A proline juts from a loop near the C-terminus of an Actinomycetes carbonic anhydrase. Together with the neighbouring strands and a stretch of helix, it forms the site approached here by a 118-residue nanobody. The structures are all models, and computation alone, with no measurement, decides whether a mutation strengthens binding, weakens it or leaves it be.

The target sequence: MHHLIEHARTFSEKIADQREEFARLAQGQQPQALFISCSDSRVIPSMFTGARPGDLFELRTAGNIVPPYQGQTACGVAGSLEFAVHALQVPDIILCGHSHCGAVQGLLREQNVQTMPLVRRWLAKAGHRTRPDEPWQTQGLGEDTAAATQRHVLTQLEHLRSYPFIARRLESGRLRLHGWYYTVETGEVLFAVPGARAFRPL

The starting nanobody: ELQLVESGGGLVQAGGSLTVSCAASGRTISIYAMGWSRQAPGKERELVAVIFTDGGTFYADTVKGRFTISRDNAKNTLYLQMNSLKPEDTAMYYCAAAQGGVSFFTYWGQGTQVTVSG

Predicted complex (target, then binder):
Amino acid sequence: MHHLIEHARTFSEKIADQREEFARLAQGQQPQALFISCSDSRVIPSMFTGARPGDLFELRTAGNIVPPYQGQTACGVAGSLEFAVHALQVPDIILCGHSHCGAVQGLLREQNVQTMPLVRRWLAKAGHRTRPDEPWQTQGLGEDTAAATQRHVLTQLEHLRSYPFIARRLESGRLRLHGWYYTVETGEVLFAVPGARAFRPL
Amino acid sequence: ELQLVESGGGLVQAGGSLTVSCAASGRTISIYAMGWSRQAPGKERELVAVIFTDGGTFYADTVKGRFTISRDNAKNTLYLQMNSLKPEDTAMYYCAAAQGGVSFFTYWGQGTQVTVSG
């Protein structure tokens, strides 16, 4: 904890030679993308994309889960999507999964999350089971964590398309979707090939 | 605005070869990832091949080694050379486009029918 506090205490001094760039941030934001990723501490979007302050509107959830659209049901995810797409008019959405994802491991092995009822309810929103009271992970994911994570990214991309304000902008070409898979141990980024259930290097 | 029109489909015998083309208008294809998808009767549309803005390619496992995607930016035209054709390659073949790095095609042609007999 001490190192985090010390770096935060002196951050203003560390950016002194960037004063004009940071001062311009007070005028508003026009991010290049909405970046949706896992809350995992090993995933730092600005680090592996080289993003500067103002470049990304970030949304982080356990397992990079995007629930399907449920009408007027408010939640932090739905509100963040609406603000990024409608208010900020981001041209791109990146949905990024990652290697060794604990949430995907919980989807594959329910016993891993048995003692965490809030986590289990959140994972149920990932769309990998047909009924809440049935065993999950019976369709679409397979058994390998890497392959399951890539399929999970594809499912969350479909959930994004279920939002009317997203679907409308996708149809008009004003918005684009990207599915990414980040390997935490190598730094490699794969992307979902359009029209396929496959990923390739950027 | 980007418009895609396929041509070159037809009837061919198993083991034969065929080239299908996609003429683009309204915008240059050089800024797009260009692809071919196909749909057989009663089946879901499946990706066949993509050529990315950097010239890299991706092929579905079912066609790898037999099909070659290419493009001619000066003619604004995409090609799919299909060799060693099999009856299971019978489908409507669609030209498609997406901006580079995008995970969904946003522009589609009307398709050209390829039928492999035998």

Numbering runs sequentially along each chain and follows no antibody scheme. At the start, the nanobody's CDR3 lies along the target strand from Arg176 to Gly179. Its CDR2 covers target Phe191, Val193, Ala198 and Arg200, while framework Leu47 and CDR3 Phe105 meet the loop carrying that proline, Pro194. Each variant is made from, and compared with, the best design so far, called the baseline.

G100L/S103V ranks far lower than the starting design. In the baseline, binder Gly100 has no lasting contact, but Ser103 is closely engaged: it pairs backbone to backbone with target Leu177, rests against His178 and Ala192, and hydrogen-bonds to the backbone of Gly179 and Ala192. Valine has no hydroxyl to offer, which may explain the drop, though the variant cannot be placed reliably and either mutation could be responsible.

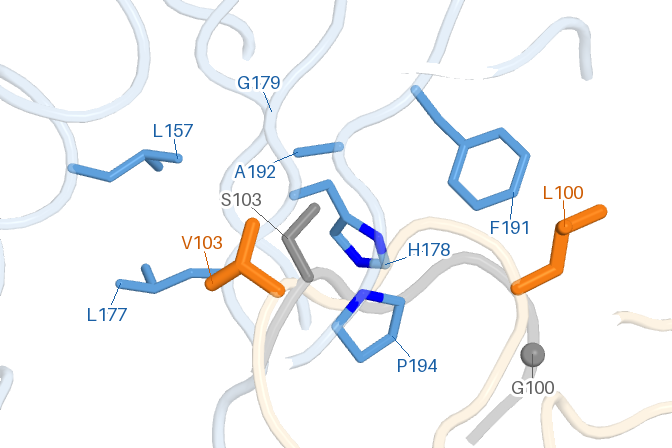
S103V and G100L near target Leu177, His178, Gly179 and Ala192, with old side chains in gray, new ones in orange and target residues in blue. Each close-up shows one of several predicted models, with close polar atoms joined by dashes; the text follows the consensus of the predictions, so the two can differ.

With F52N/S103R, predicted binding is much weaker. Phe52 in CDR2 normally lies against target Phe191, Val193 and Arg200, a largely greasy surface that a small, polar asparagine would probably cover poorly. Arginine, meanwhile, puts a long charged chain where serine sat snugly. The model gives no dependable arrangement to check either idea.

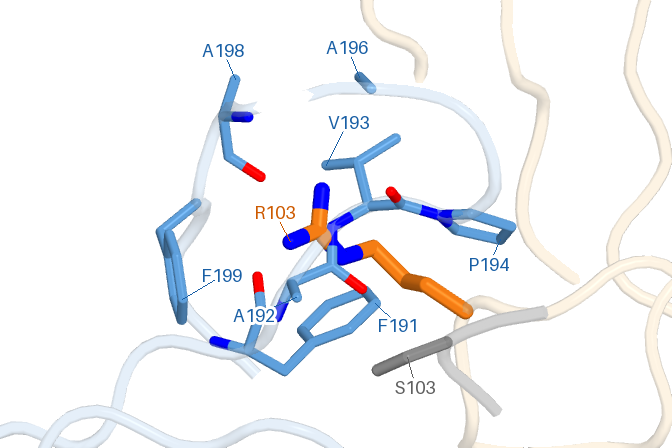
S103R, overlaid on the baseline's pose, near target Phe191, Ala192, Val193 and Pro194.

S103E/F105D underperforms badly in silico. Binder Phe105 had leaned on target Pro194 and Gly195, and aromatic rings generally sit well against proline. The new contacts are uncertain, but both mutations bring negative charge to spots whose former partners offer no clear countercharge.

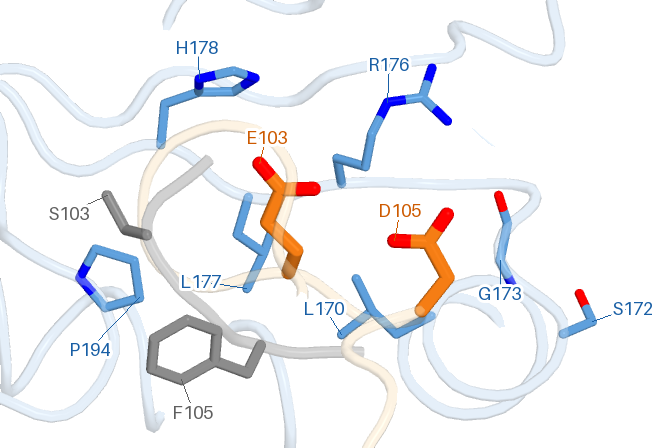
S103E and F105D, overlaid on the baseline's pose, with target Arg176, Leu177, His178 and Pro194.

Computed binding goes down sharply for F52Y/S103K. Tyrosine only adds a hydroxyl to the ring facing target Phe191 and Val193, whereas lysine replaces the short hydrogen-bonding serine with a long cation. Lysine looks the more disruptive, but the mutations arrive together and yield no trustworthy complex.

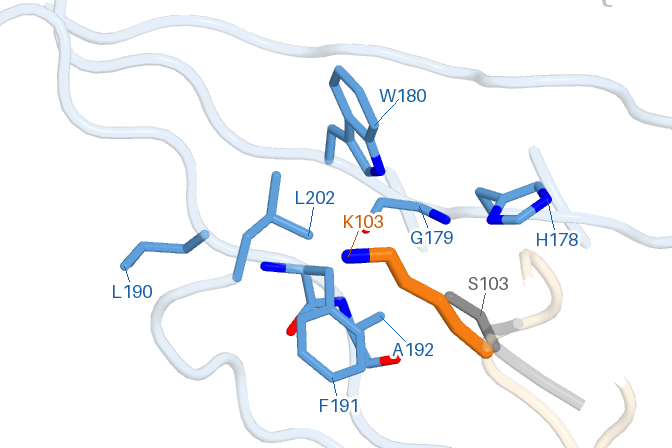
S103K, superposed on the baseline's pose, among target His178, Gly179, Phe191 and Ala192.

G56A/S103G also ranks far lower. Binder Gly56 only grazes target Arg200 in the baseline, and the variant's placement is unresolved. Glycine at 103 cannot be too bulky, so if that position is at fault, the missing hydroxyl or a floppier backbone is the likelier cause.

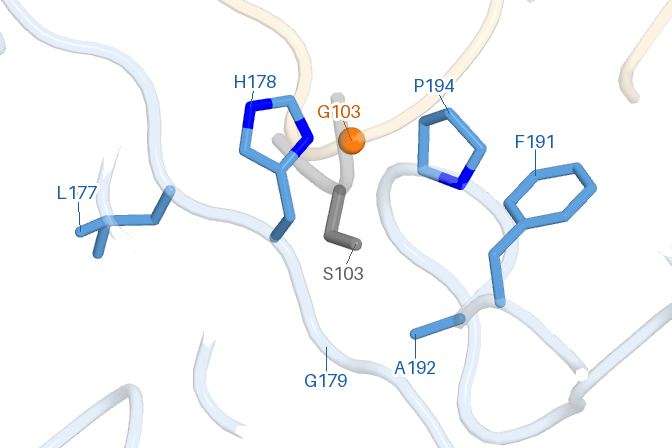
S103G beside target Leu177, His178, Gly179 and Ala192.

For F58K/G101L, predicted binding is far weaker. Binder Phe58 had covered target Val193 and Ala198, and the backbone of Gly101 had hydrogen-bonded to target His178. One mutation trades a ring for a charge and the other adds bulk to a flexible point in CDR3. With no reliable structure, the contacts cannot say which matters.

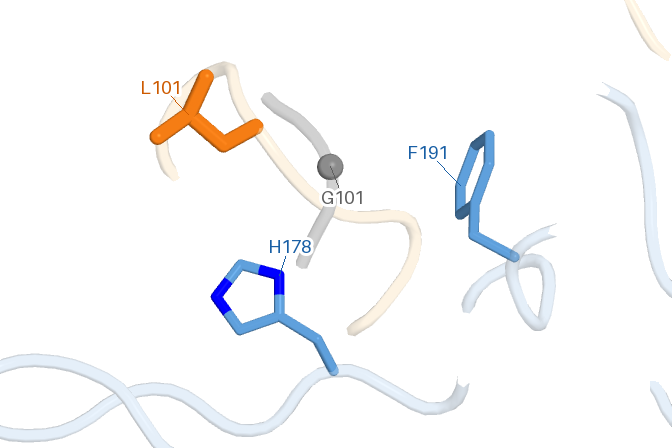
G101L, overlaid on the baseline's pose, next to target His178 and Phe191.

V102S outperforms the starting design in silico by a wide margin. Binder Val102 simply rested on target Arg176. Serine keeps that contact and adds a hydrogen bond to the backbone of Leu177, suggesting that a small polar side chain suits the exposed backbone of this strand better than a branched hydrocarbon does. V102S is carried forward as the new baseline.

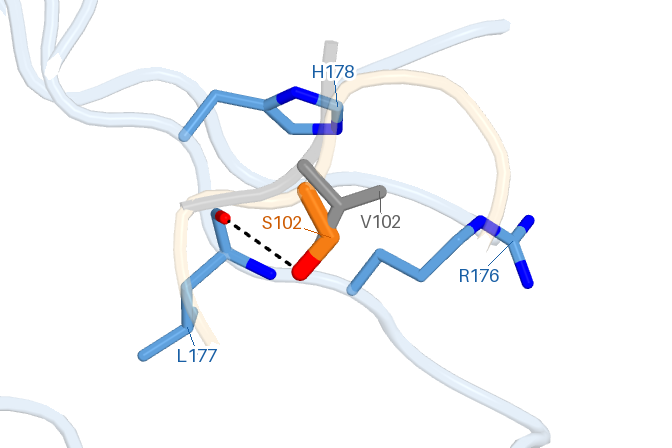
V102S alongside target Arg176, Leu177 and His178.

F105M sends computed binding steeply down. The baseline's Phe105 sits against target Pro194, and with methionine there the model no longer settles on a credible complex. Methionine is hydrophobic too, so the flat, rigid face of the ring is probably what counts.

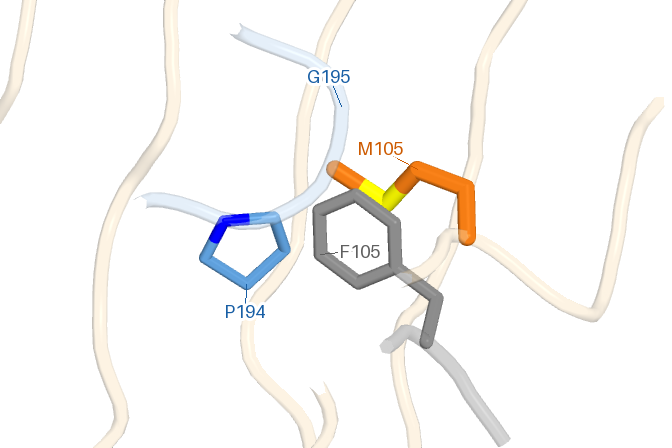
F105M with target Pro194 and Gly195.

The modelled interface improves with G101L/T106N. Binder Leu101 gives up glycine's backbone hydrogen bond to target His178 and reaches the hydrophobic Phe191 and Leu202. Where Thr106 only brushed target Leu170 and Gly173, Asn106 nestles against Gly173 and hydrogen-bonds to the backbone of Leu170 and Leu175, a job well suited to an amide.

Nearby, binder Phe104 exchanges target Leu157 and Leu177 for Leu170, and Ser102 loses its bond to Leu177. Neither mutation can take sole credit, but leucine at 101 is evidently acceptable here, despite its earlier showing beside F58K. Both join V102S in the baseline.

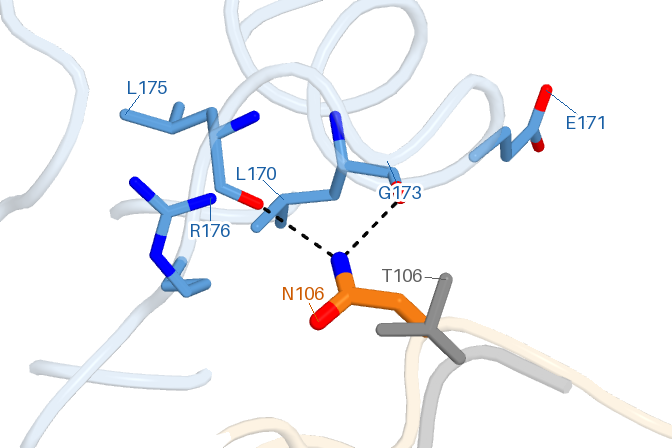
T106N near target Leu170, Gly173 and Leu175.

F52Y/S102D ranks far below this baseline. Binder Ser102 lies against target Arg176, so aspartate might look like a salt bridge in waiting, yet no reliable complex emerges. The charge may sit badly near the strand's backbone, or the tyrosine hydroxyl may be unwelcome by target Phe191 and Val193.

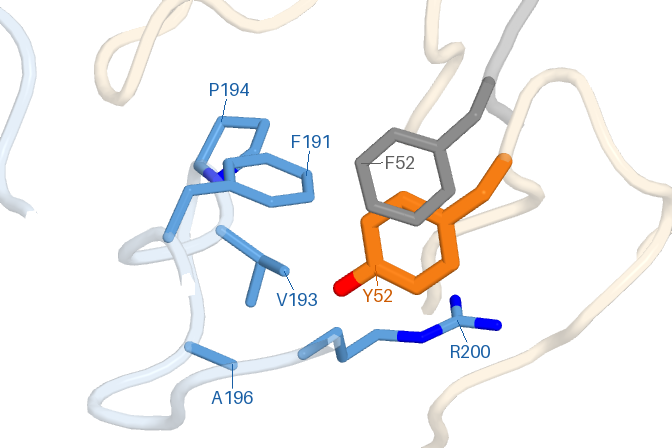
F52Y facing target Phe191, Val193 and Arg200.

Predicted binding is much weaker with F105L. Leucine still touches target Pro194, while binder Leu101 loses target Leu202 and Ser102 regains its bond to Leu177. These modest shifts hardly explain so large a fall. Taken with methionine, though, the result suggests that position 105 needs the shape of an aromatic ring as well as its greasiness.

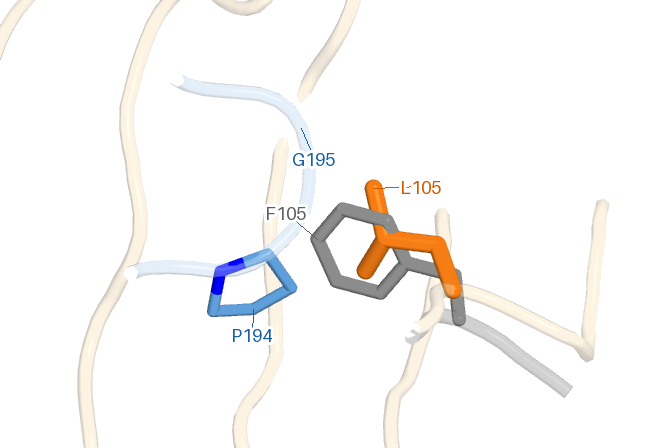
F105L beside target Pro194 and Gly195.

Computed binding goes up with F52L. Leucine meets the same target residues as phenylalanine did: Phe191, Val193 and Arg200. Around it, binder Val50 now reaches Val193, and Phe58 reaches Arg200. A smaller hydrophobic side chain plausibly lets its CDR2 neighbours settle closer. F52L is added to the baseline.

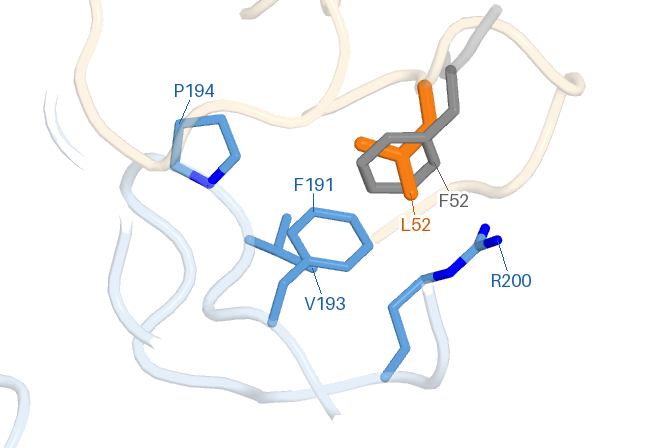
F52L with target Phe191, Val193, Pro194 and Arg200.

L52E/S102Y heavily underperforms in silico. Glutamate puts a charge where binder Leu52 covered target Phe191 and Val193, and tyrosine puts a large ring where Ser102 lay against target Arg176. Either could be a poor fit, even with Arg200 near the glutamate, but the variant's geometry is too uncertain to tell.

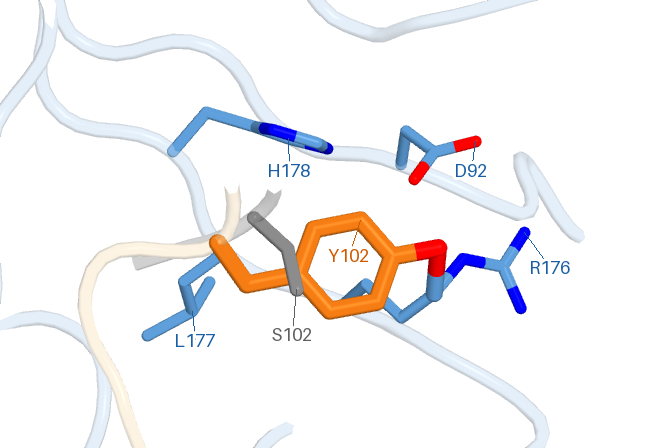
S102Y near target Asp92, Arg176, Leu177 and His178.

F58R leaves predicted binding about the same. Binder Phe58 touches target Val193, Ala196, Ala198 and Arg200, and arginine retains only Val193 and Ala198. Its long aliphatic stem may replace enough of the ring to break even. The baseline keeps phenylalanine.

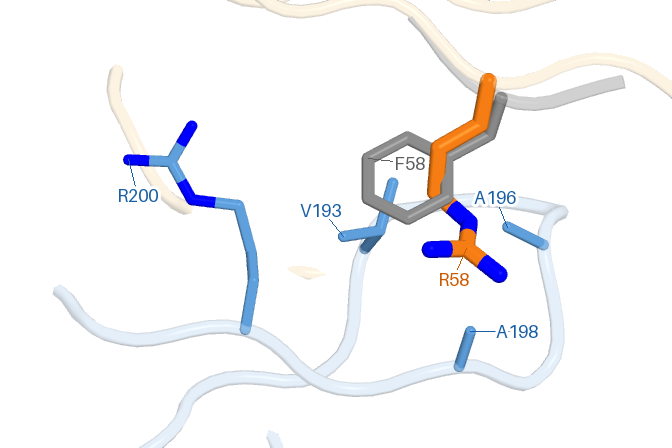
F58R among target Val193, Ala196, Ala198 and Arg200.

The modelled interface deteriorates severely with S103V/N106L. Binder Val103 keeps the backbone pairing with target Leu177, adds one with Gly195 and leans on Leu157 and Leu177, but serine's hydrogen bonds to Gly179 and Ala192 are gone. Leu106 touches target Glu171 in place of asparagine's bonds to Leu170 and Leu175. Binder Leu101 and Phe104 also lose Leu202 and Leu170, respectively. The new contacts apparently cannot make up for those lost.

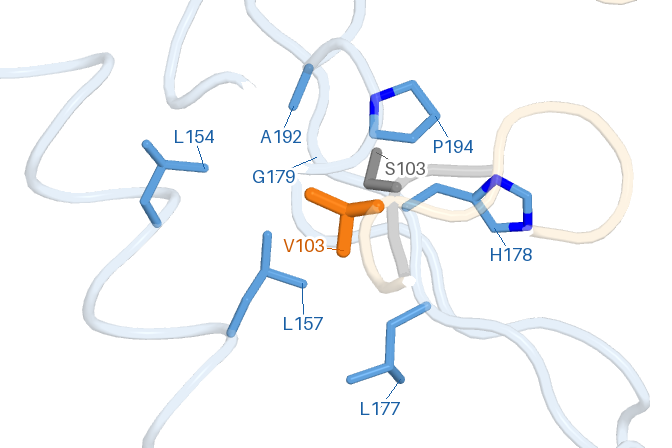
S103V with target Leu157, Leu177, Gly179 and Ala192.

N106I, on its own, ranks far lower. Isoleucine cannot make the amide's hydrogen bonds and only skims target Leu170 and Gly173. Binder Leu101 again lets go of Leu202, and Phe104 shifts from Leu170 to Leu157. This isolates position 106 and suggests that asparagine helps hold the rest of CDR3 in place.

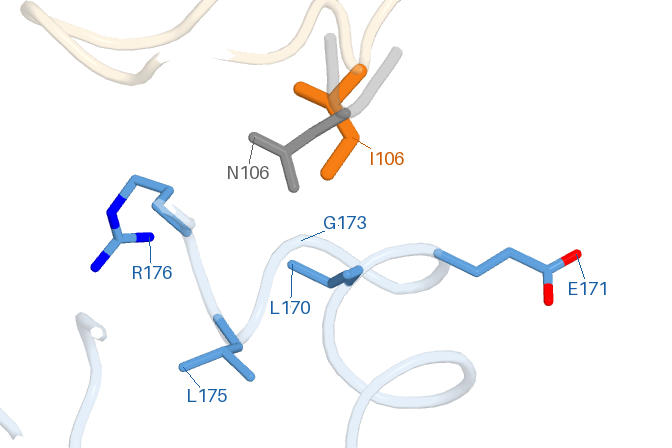
N106I near target Leu170, Gly173 and Leu175.

D54L makes predicted binding much weaker. Asp54 in CDR2 forms a salt bridge with target Arg200, whereas leucine finds no stable partner. Losing the charge pair is the likely cause, and the effects extend to CDR3, where binder Gln99 leaves target Arg176 and both Phe104 and Asn106 lose their hold on Leu170.

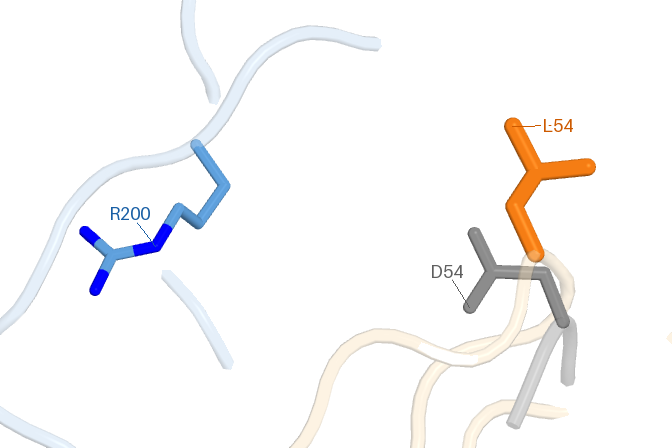
D54L opposite target Arg200.

The best design overall is F52L/G101L/V102S/T106N, which ranks far higher than the start and has a confidently predicted interface.

Its sequence: ELQLVESGGGLVQAGGSLTVSCAASGRTISIYAMGWSRQAPGKERELVAVILTDGGTFYADTVKGRFTISRDNAKNTLYLQMNSLKPEDTAMYYCAAAQGLSSFFNYWGQGTQVTVSG

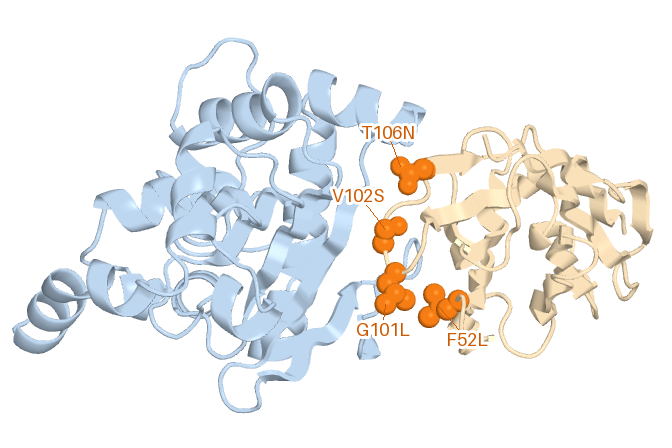
The whole final complex, with the target in pale blue, the nanobody in pale orange and the side chains that differ from the start as orange spheres.

What the predictions favor on this target is, first, a CDR3 with compact polar side chains that can hydrogen-bond to the target's backbone. Binder Ser103 pairs with target Leu177 and bonds to Gly179 and Ala192. Every variant replacing it ranks far lower, although each also carries a second mutation. Asn106 engages the backbone of target Leu170 and Leu175, and serine is preferred to valine at 102, beside Arg176, even though its extra hydrogen bond is absent from the final model.

Around that polar core, the predictions favor hydrophobic side chains of particular shapes: a phenylalanine ring at binder position 105 against target Pro194, and leucine at 52 against Phe191 and Val193. Leucine at 101, gained together with Asn106, covers target Phe191 and Leu202. Binder Asp54 supplies the negative charge for Arg200, while position 58 accepts either phenylalanine or arginine. The changes to avoid are aliphatic stand-ins for Phe105, hydrophobic replacements for Asp54 or Asn106 and, on the less direct evidence of paired mutations, polar residues at 52, bulk or charge at 102, and any departure from serine at 103.